# Reading a minibinder's interface with a DjlA-type domain

The target is a protein from Candidatus Marinimicrobia that contains a co-chaperone DjlA N-terminal domain. The sequence used here may be just one domain of it.

Target sequence: MLIKYERAEDAFLAVAWAIVVADRVGSALERNFMHADVKSIALFNDYTEEEYSNMVGAMYMKANQTFLDESGVLIDERVLEMIAAVNDCLNSEDCLEVYRMAVGIACVDELCKEEIELLALLQSGLNIGETDAIEAHKEFKYMI

Starting minibinder, 66 residues: DIREELREALTDREWRKFMLLARRFLRQGNLPLLYELFAKVAKEAGIDVSDLESDFEEFVRELRRQ

Backbone model:
Amino acid sequence: MLIKYERAEDAFLAVAWAIVVADRVGSALERNFMHADVKSIALFNDYTEEEYSNMVGAMYMKANQTFLDESGVLIDERVLEMIAAVNDCLNSEDCLEVYRMAVGIACVDELCKEEIELLALLQSGLNIGETDAIEAHKEFKYMI
Amino acid sequence: DIREELREALTDREWRKFMLLARRFLRQGNLPLLYELFAKVAKEAGIDVSDLESDFEEFVRELRRQ
């Protein structure tokens, strides 16, 4: 059964959440870093703190119920369904933007195996060309 | 020195992520988001910031020197 996202915001938050959950060793402080990344995107500029917090809470509850097994691990089939729904929701420009966000959240210089695999699935499912993927990763290396 | 306190309170990985985001927000001119990040990190790291706005301004000045 395919998932459908009604708004670009929901698709972006789902991807951000999946990257953070894929990093099983990340600290609570690093989850705050994810929200900073998301809030820096123009799509989220006009939301109050309360509106943003409500969107995140609603997304977390639905995502935890849909995409995680009993051990809190992302279910491969569900991840593919999530990515297909993101692709159906977003135009190609926004697919590139959500991919860039995912790279920034994942912290490219310390990627775990699970984050590497998820980024590869996102690149394939969102039709991100190799040049665009290389450029996204370079952006974060040069900022260090 | 607030920057040194933050560095000592964070793991190497947390510090690198924090500094990467901080430099990005500064380059973008997004001081409100940088302040929010600074405040949350200081609180979660357990750092006693006696004057949050003054400490933030010092942090930004140090960040700009690099």
């Amino acid at each position: 059964m395919l998932i459908k996202y009604e708004r670009a915001e929901d698709a972006f938050l789902a991807v951000a959440w999946a990257i953070v959950v894929a990093d099983r060793v990340g600290s609570a402080l690093e989850r705050n870093f994810m929200h900073a990344d998301v809030k820096s995107i123009a799509l989220f500029n006009d939301y109050t703190e309360e509106e943003y917090s409500n969107m995140v809470g609603a997304m977390y509850m639905k995502a935890n119920q849909t995409f995680l097994d009993e051990s809190g691990v992302l279910i491969d089939e569900r991840v593919l369904e999530m990515i297909a729904a993101v692709n159906d929701c977003l135009n190609s420009e926004d697919c590139l933007e959500v991919y860039r966000m995912a790279v920034g959240i994942a912290c490219v210089d310390e990627l775990c195996k699970e984050e590497i695999e998820l980024l590869a699935l996102l690149q394939s499912g969102l039709n991100i060309g190799e040049t665009d993927a290389i450029e996204a990763h370079k952006e974060f290396k040069y900022m260090i | 020195d607030i920057r040194e306190e933050l560095r000592e309170a964070l793991t190497d990985r947390e510090w690198r992520k924090f500094m990467l985001l901080a430099r990005r927000f500064l380059r973008q001119g997004n001081l409100p988001l940088l302040y929010e990040l600074f405040a949350k990190v200081a609180k979660e790291a357990g750092i006693d910031v006696s004057d949050l706005e003054s400490d933030f301004e010092e942090f930004v000045r140090e960040l700009r020197r690099q």

The site is mostly helical. One target helix presents L29, F33, A36, D37, K39 and S40, with the stretch from G104 to E110 and the F140 and M143 side chains nearby. The binder meets this surface with its helices 2 and 3.

All structures and binding effects here are computed, with a model scoring each interface in place of any measurement. Each candidate is made from the current lead, the best design so far, and compared with it.

## Helix 2 and the target's acidic residues

The first candidate changes R to E at position 24, in helix 2. It is far inferior by the score, and the model cannot place it reliably. Binder R24 forms a salt bridge with target D37 and rests against target F140 and M143. Glutamate would put a negative charge beside D37, probably turning attraction into repulsion.

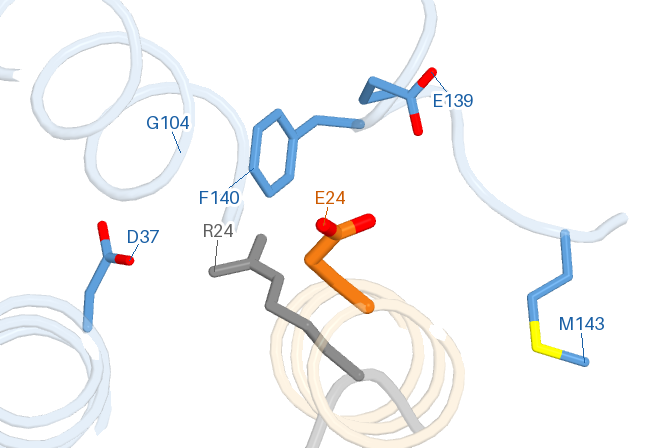
R to E at position 24, with the old side chain gray, the new one orange and target residues, including D37, F140 and M143, blue. Each close-up shows one of several predicted models, with close polar atoms joined by dashes; the text counts only contacts that most of the models share.

Mutating R to Q at position 13, also in helix 2, gives a candidate that is superior by the score and becomes the current lead. Binder R13 has salt bridges to target D23, E30 and E110, whereas Q13 only grazes target C107 and E110. Meanwhile binder K17 gains a salt bridge to target D37 and a hydrogen bond to the backbone of target G104. The benefit may come from this rearrangement, so judge a mutation by its neighbors as well as its own contacts.

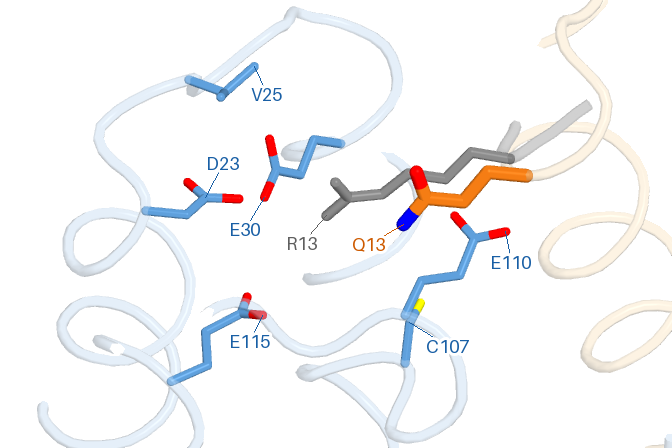
R to Q at position 13, near target D23, E30, C107 and E110.

With D to P at position 12, the score is essentially unchanged, and the lead stays. Neither residue keeps a steady contact with the target. Proline often disrupts helices, but is probably tolerated here because it sits at the start of helix 2.

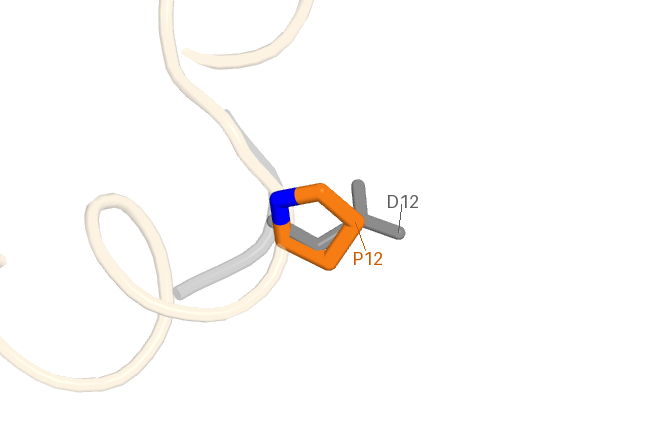
D to P at position 12, with no target residue close enough to draw.

Changing L to Y at position 20 also scores level with the lead and is not kept. The leucine lies against target F140 and I144, and the tyrosine against F140 and M143. Binder R24 gives up target M143 and gains a hydrogen bond to target S40. This looks like an even exchange of contacts.

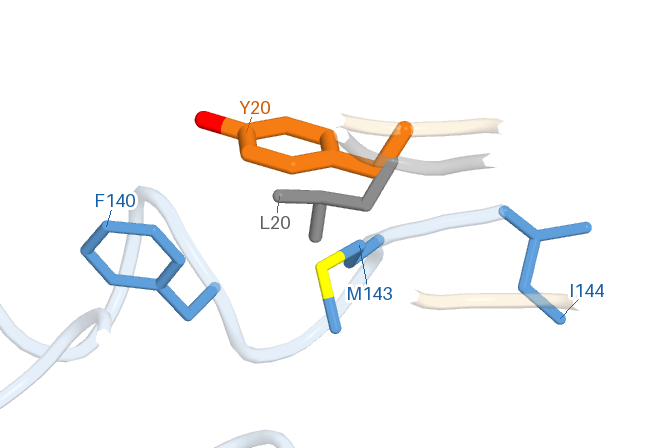
L to Y at position 20, beside target F140, M143 and I144.

The next candidate combines K to R at position 17, L to M at position 21 and R to P at position 24. It is far inferior by the score, with no dependable pose. In the lead, binder K17 and L21 touch target F33, while K17 and R24 both pair with target D37. A mid-helix proline that also removes a salt bridge is a natural suspect, but the three effects cannot be separated.

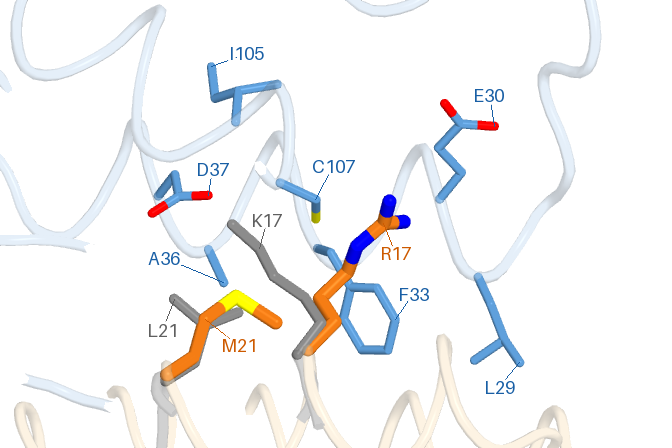
K to R at position 17 and L to M at position 21, laid onto the earlier design's pose near target F33, A36 and D37.

Together, E to A at position 14, L to Y at position 21 and L to S at position 37 prove far inferior by the score. The model again finds no convincing arrangement. All three original residues touch target F33, with binder L37 reaching it from helix 3. Shrinking two and enlarging the third plausibly spoils the fit around that ring.

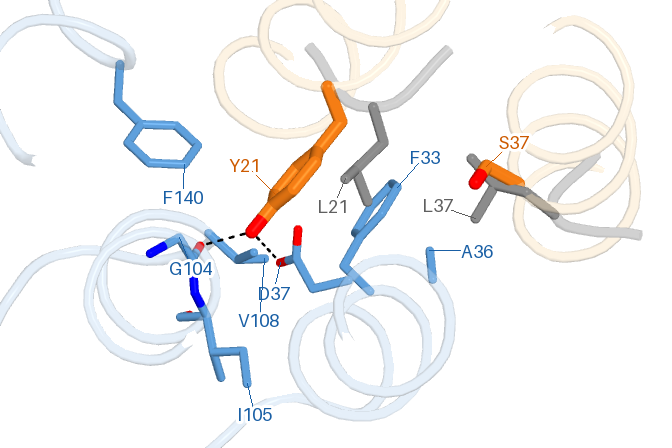
L to Y at position 21 and L to S at position 37, around target F33, A36 and D37.

## Helix 3 and the rim of the site

Mutating E to M at position 44, in helix 3, is inferior by the score. Both side chains lie against target A28 and L29, so the more hydrophobic one finds no new partner. Binder K40 loses its contact with target N32 and binder R24 regains target F140, but these small shifts do not clearly explain the decline.

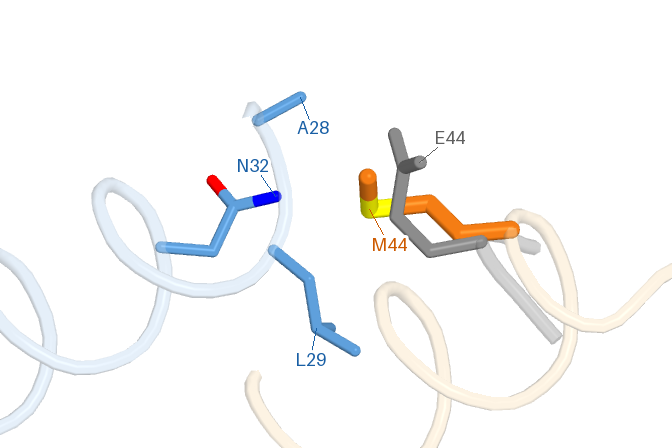
E to M at position 44, beside target A28, L29 and N32.

The mutation L to M at position 10, in the loop before helix 2, is superior by the score and is carried into the current lead. Either residue only brushes target L29. The contacts offer no explanation for the gain.

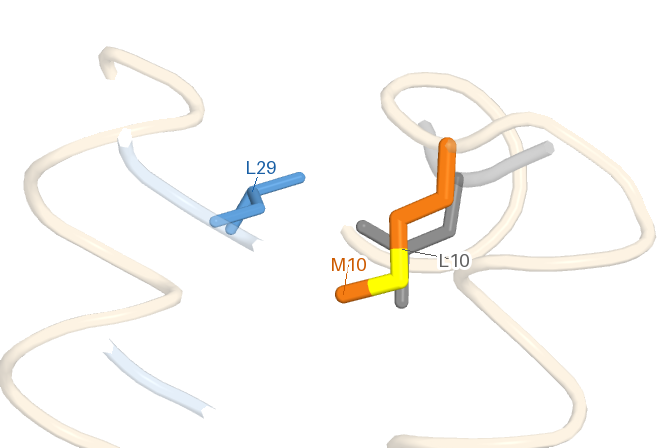
L to M at position 10, near target L29.

Another candidate carries L to Y at position 20, E to Y at position 36 and L to N at position 37. By the score it is far inferior. Binder Y36 still touches target K39 but cannot form the salt bridge that E36 makes. Binder N37 puts a polar amide against target F33 and A36, where leucine is a more natural match. Since Y20 alone was neutral in the previous lead, suspicion falls on the two helix 3 mutations.

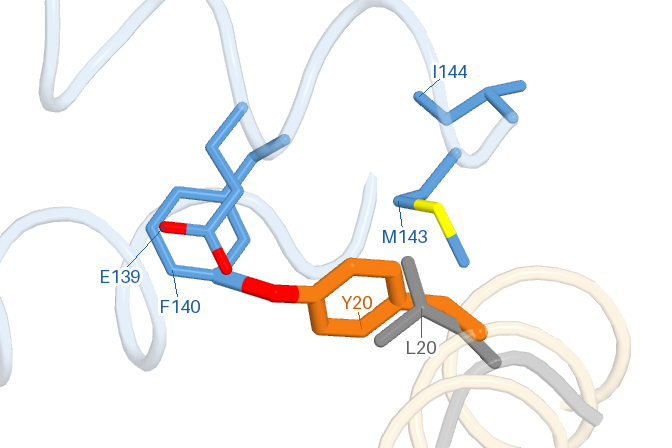
L to Y at position 20, near target E139, F140, M143 and I144.

Taken alone, E to Y at position 36 is also far inferior by the score. The pose shifts, and the tyrosine ends up against target L80 and L121. Binder L20 loses target I144, and binder R24 and R27 both lose target M143. Although binder E36 lies near the like-charged target E49, its salt bridge to target K39 appears to help hold the binder in position.

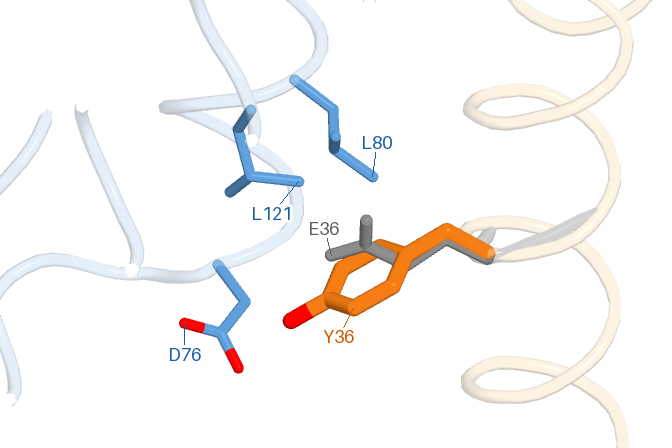
E to Y at position 36, with the old binder laid onto the new pose, near target D76, L80 and L121.

## The face opposite F33, D37 and F140

Combining Q to K at position 13, L to F at position 20 and K to H at position 40 is inferior by the score. Binder K13 reaches target V108, and F20 moves from target I144 to F140 and M143. Binder H40 keeps the contact with target N32 while removing a positive charge near target K39. These changes look reasonable, but binder R24 and R27 both lose target M143, and no single cause stands out.

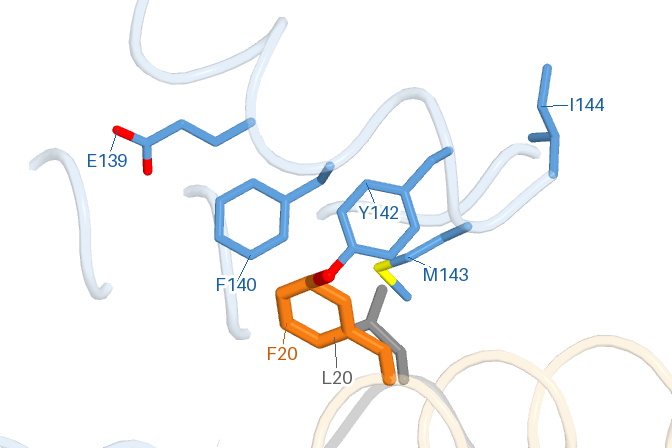
L to F at position 20, beside target F140, M143 and I144.

A candidate with R to T at position 24 is far inferior by the score and has no reliable pose. Threonine is uncharged, so repulsion cannot be the whole story at this position. The likelier requirement is a long, positive side chain that reaches target D37, although threonine's poorer fit to a helix may contribute.

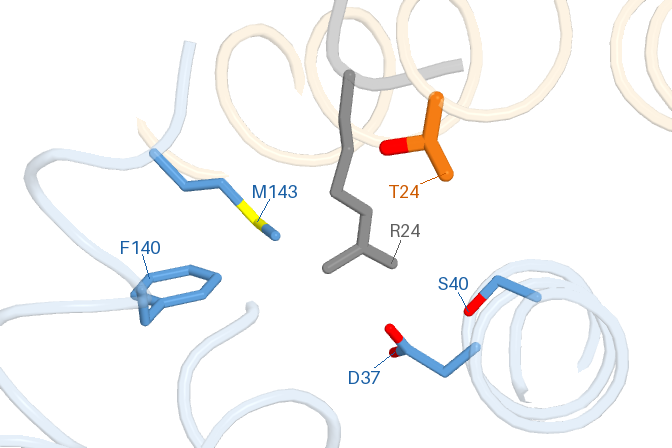
R to T at position 24, near target D37, S40, F140 and M143.

Changing E to L at position 14 leaves the design far inferior by the score. Binder E14 lies across target L29 and F33, while leucine retains only F33. Binder L21 gains target A36 and D37, but binder L20, R24 and R27 lose their contacts with target M143 or I144. Helix 2 seems to settle differently. Hydrophobic neighbors do not guarantee that a hydrophobic replacement will suit.

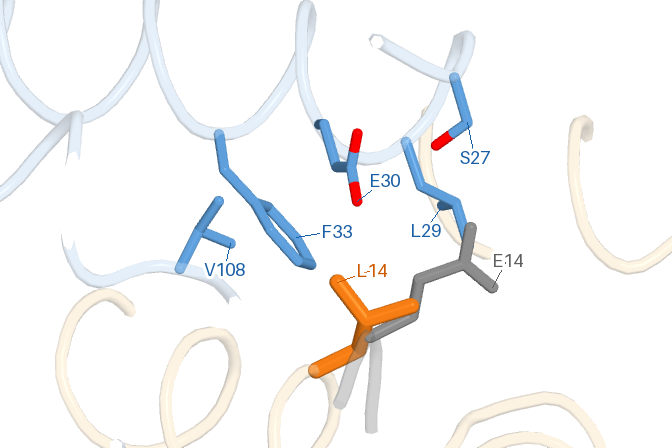
E to L at position 14, near target L29, E30 and F33.

The combination of K to W at position 17, L to V at position 20 and R to W at position 24 is far inferior by the score. The model cannot settle on a pose. Two bulky rings replace both of the binder's charged partners for target D37, and tryptophan cannot form those salt bridges. Valine also shortens the side chain facing target I144, with an effect that cannot be isolated.

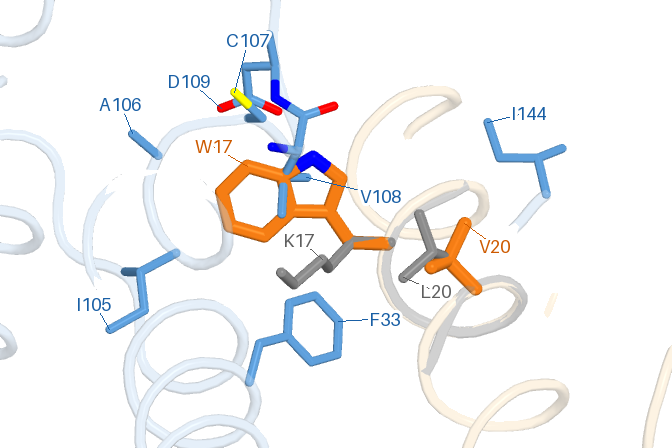
K to W at position 17 and L to V at position 20, laid onto the earlier design's pose near target F33, V108 and I144.

Next come L to I at position 20, L to F at position 21 and E to D at position 36, together inferior by the score. Binder F21 extends beyond target F33 to D37, G104 and F140, and I20 moves to target E139 and F140. Binder D36 keeps the salt bridge to target K39, which may explain why the drop is smaller than with tyrosine there. Binder R24 and R27 lose target M143. The phenylalanine's broader reach does not add up to a better design here.

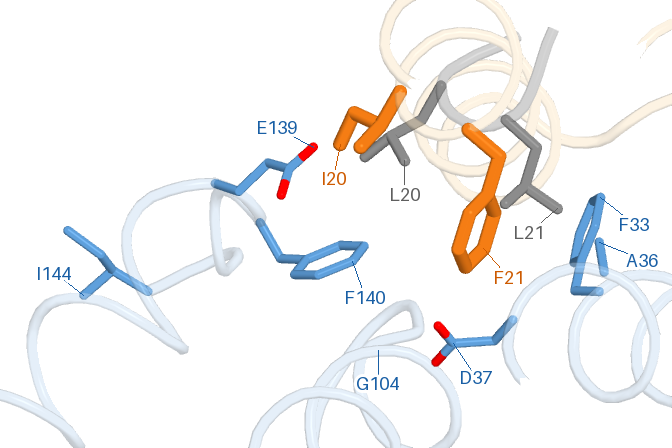
L to F at position 21 and L to I at position 20, among target F33, D37, E139 and F140.

With Q to L at position 13, K to Y at position 17 and V to Q at position 41, the candidate is far inferior by the score and cannot be placed with confidence. Binder K17 normally links target F33, D37 and the G104 backbone, and tyrosine lacks its charge. In helix 3, a polar residue replaces the valine resting on target L29. Either change could matter, as could the leucine.

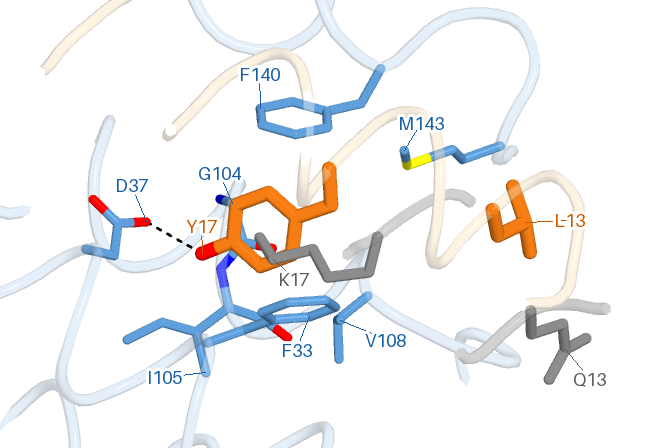
K to Y at position 17 and Q to L at position 13, with target F33, D37, G104 and V108.

A further candidate joins Q to R at position 13, E to Q at position 14 and L to Y at position 20. It is superior by the score, and all three enter the current lead. The restored binder R13 only skims target D109, E110 and E115. Binder Q14 keeps both target L29 and F33, and Y20 lies on target F140 and M143. Binder R24 trades target M143 for a hydrogen bond to target S40.

Glutamine preserves glutamate's shape while removing a negative charge near target E30, which is a plausible benefit. It is never tested alone, however, so the gain belongs to the combination.

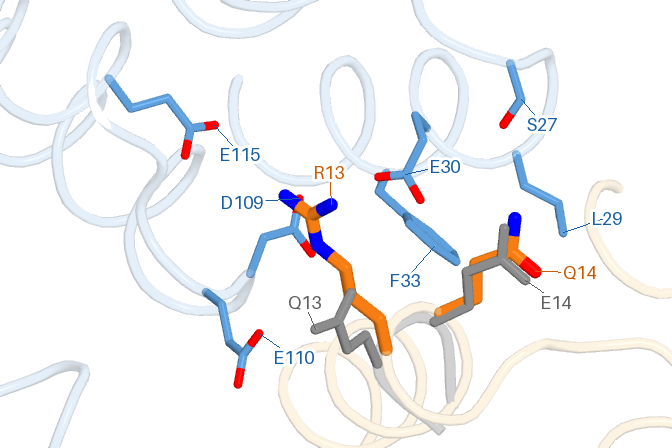
E to Q at position 14 and Q to R at position 13, near target L29, E30, F33 and E110.

Mutating R to I at position 13, R to N at position 24 and R to W at position 27 is far inferior by the score, with no trustworthy pose. This removes three positive charges from helix 2, along with the arginine that binder position 27 rests on target M143. Given the single mutations at position 24, losing the link to target D37 could be enough to explain it.

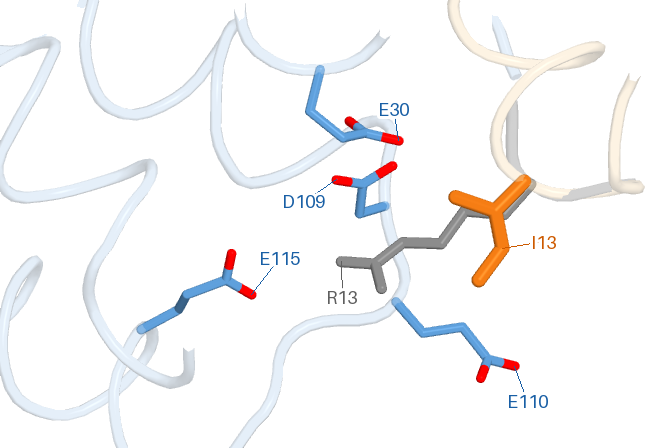
R to I at position 13, laid onto the earlier design's pose near target E30, D109, E110 and E115.

On its own, R to V at position 24 is far inferior by the score, and the model again finds no stable placement. Valine can supply neither the salt bridge to target D37 nor the hydrogen bond to target S40. A small hydrophobic residue seems no better a substitute than a polar or acidic one.

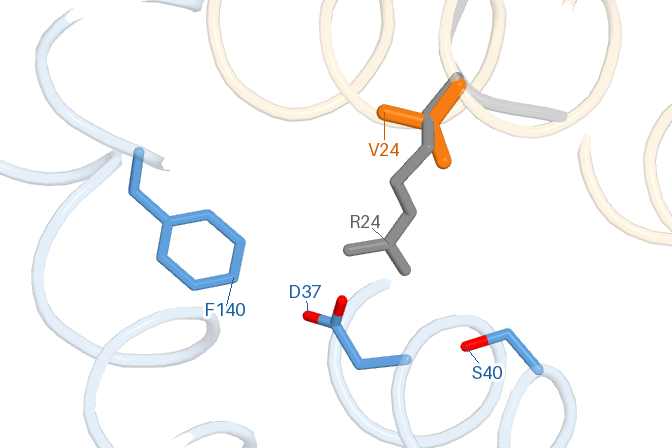
R to V at position 24, laid onto the earlier design's pose near target D37, S40 and F140.

## The interface as a whole

The best design carries L to M at position 10, E to Q at position 14 and L to Y at position 20, with position 13 back at its original arginine. It is far superior to the start by the score, and its predicted interface is confident.

Final sequence: DIREELREAMTDRQWRKFMYLARRFLRQGNLPLLYELFAKVAKEAGIDVSDLESDFEEFVRELRRQ

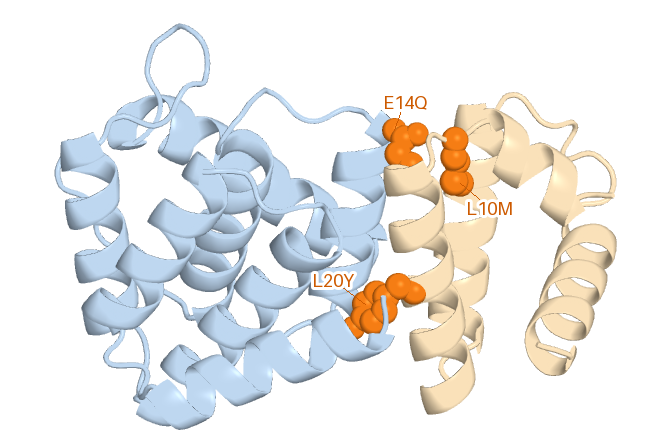
The final complex, with the target pale blue, the binder pale orange and the side chains that differ from the start as orange spheres.

Above all, the predictions favor arginine at binder position 24, facing target D37 and S40. Every candidate that replaces it loses its pose. They also favor an acidic residue at position 36 opposite target K39. Lysine at position 17 joins the pairing with D37, though it is only ever changed alongside other residues.

Around target F33, the favored design keeps hydrophobic binder F18, L21 and L37. Binder F25 and L33 cover the surface near target S40, and V41 covers target L29. Position 14 suits a long polar side chain, with glutamine in the best combination. Tyrosine at position 20 fits against target F140 and M143, and methionine is preferred to leucine at position 10 for reasons the contacts do not reveal. Position 13 accepts arginine or glutamine, depending on context.

The predictions argue against stripping the charges that meet target D37 and K39, and against making binder positions 14 or 44 hydrophobic simply because they touch target L29.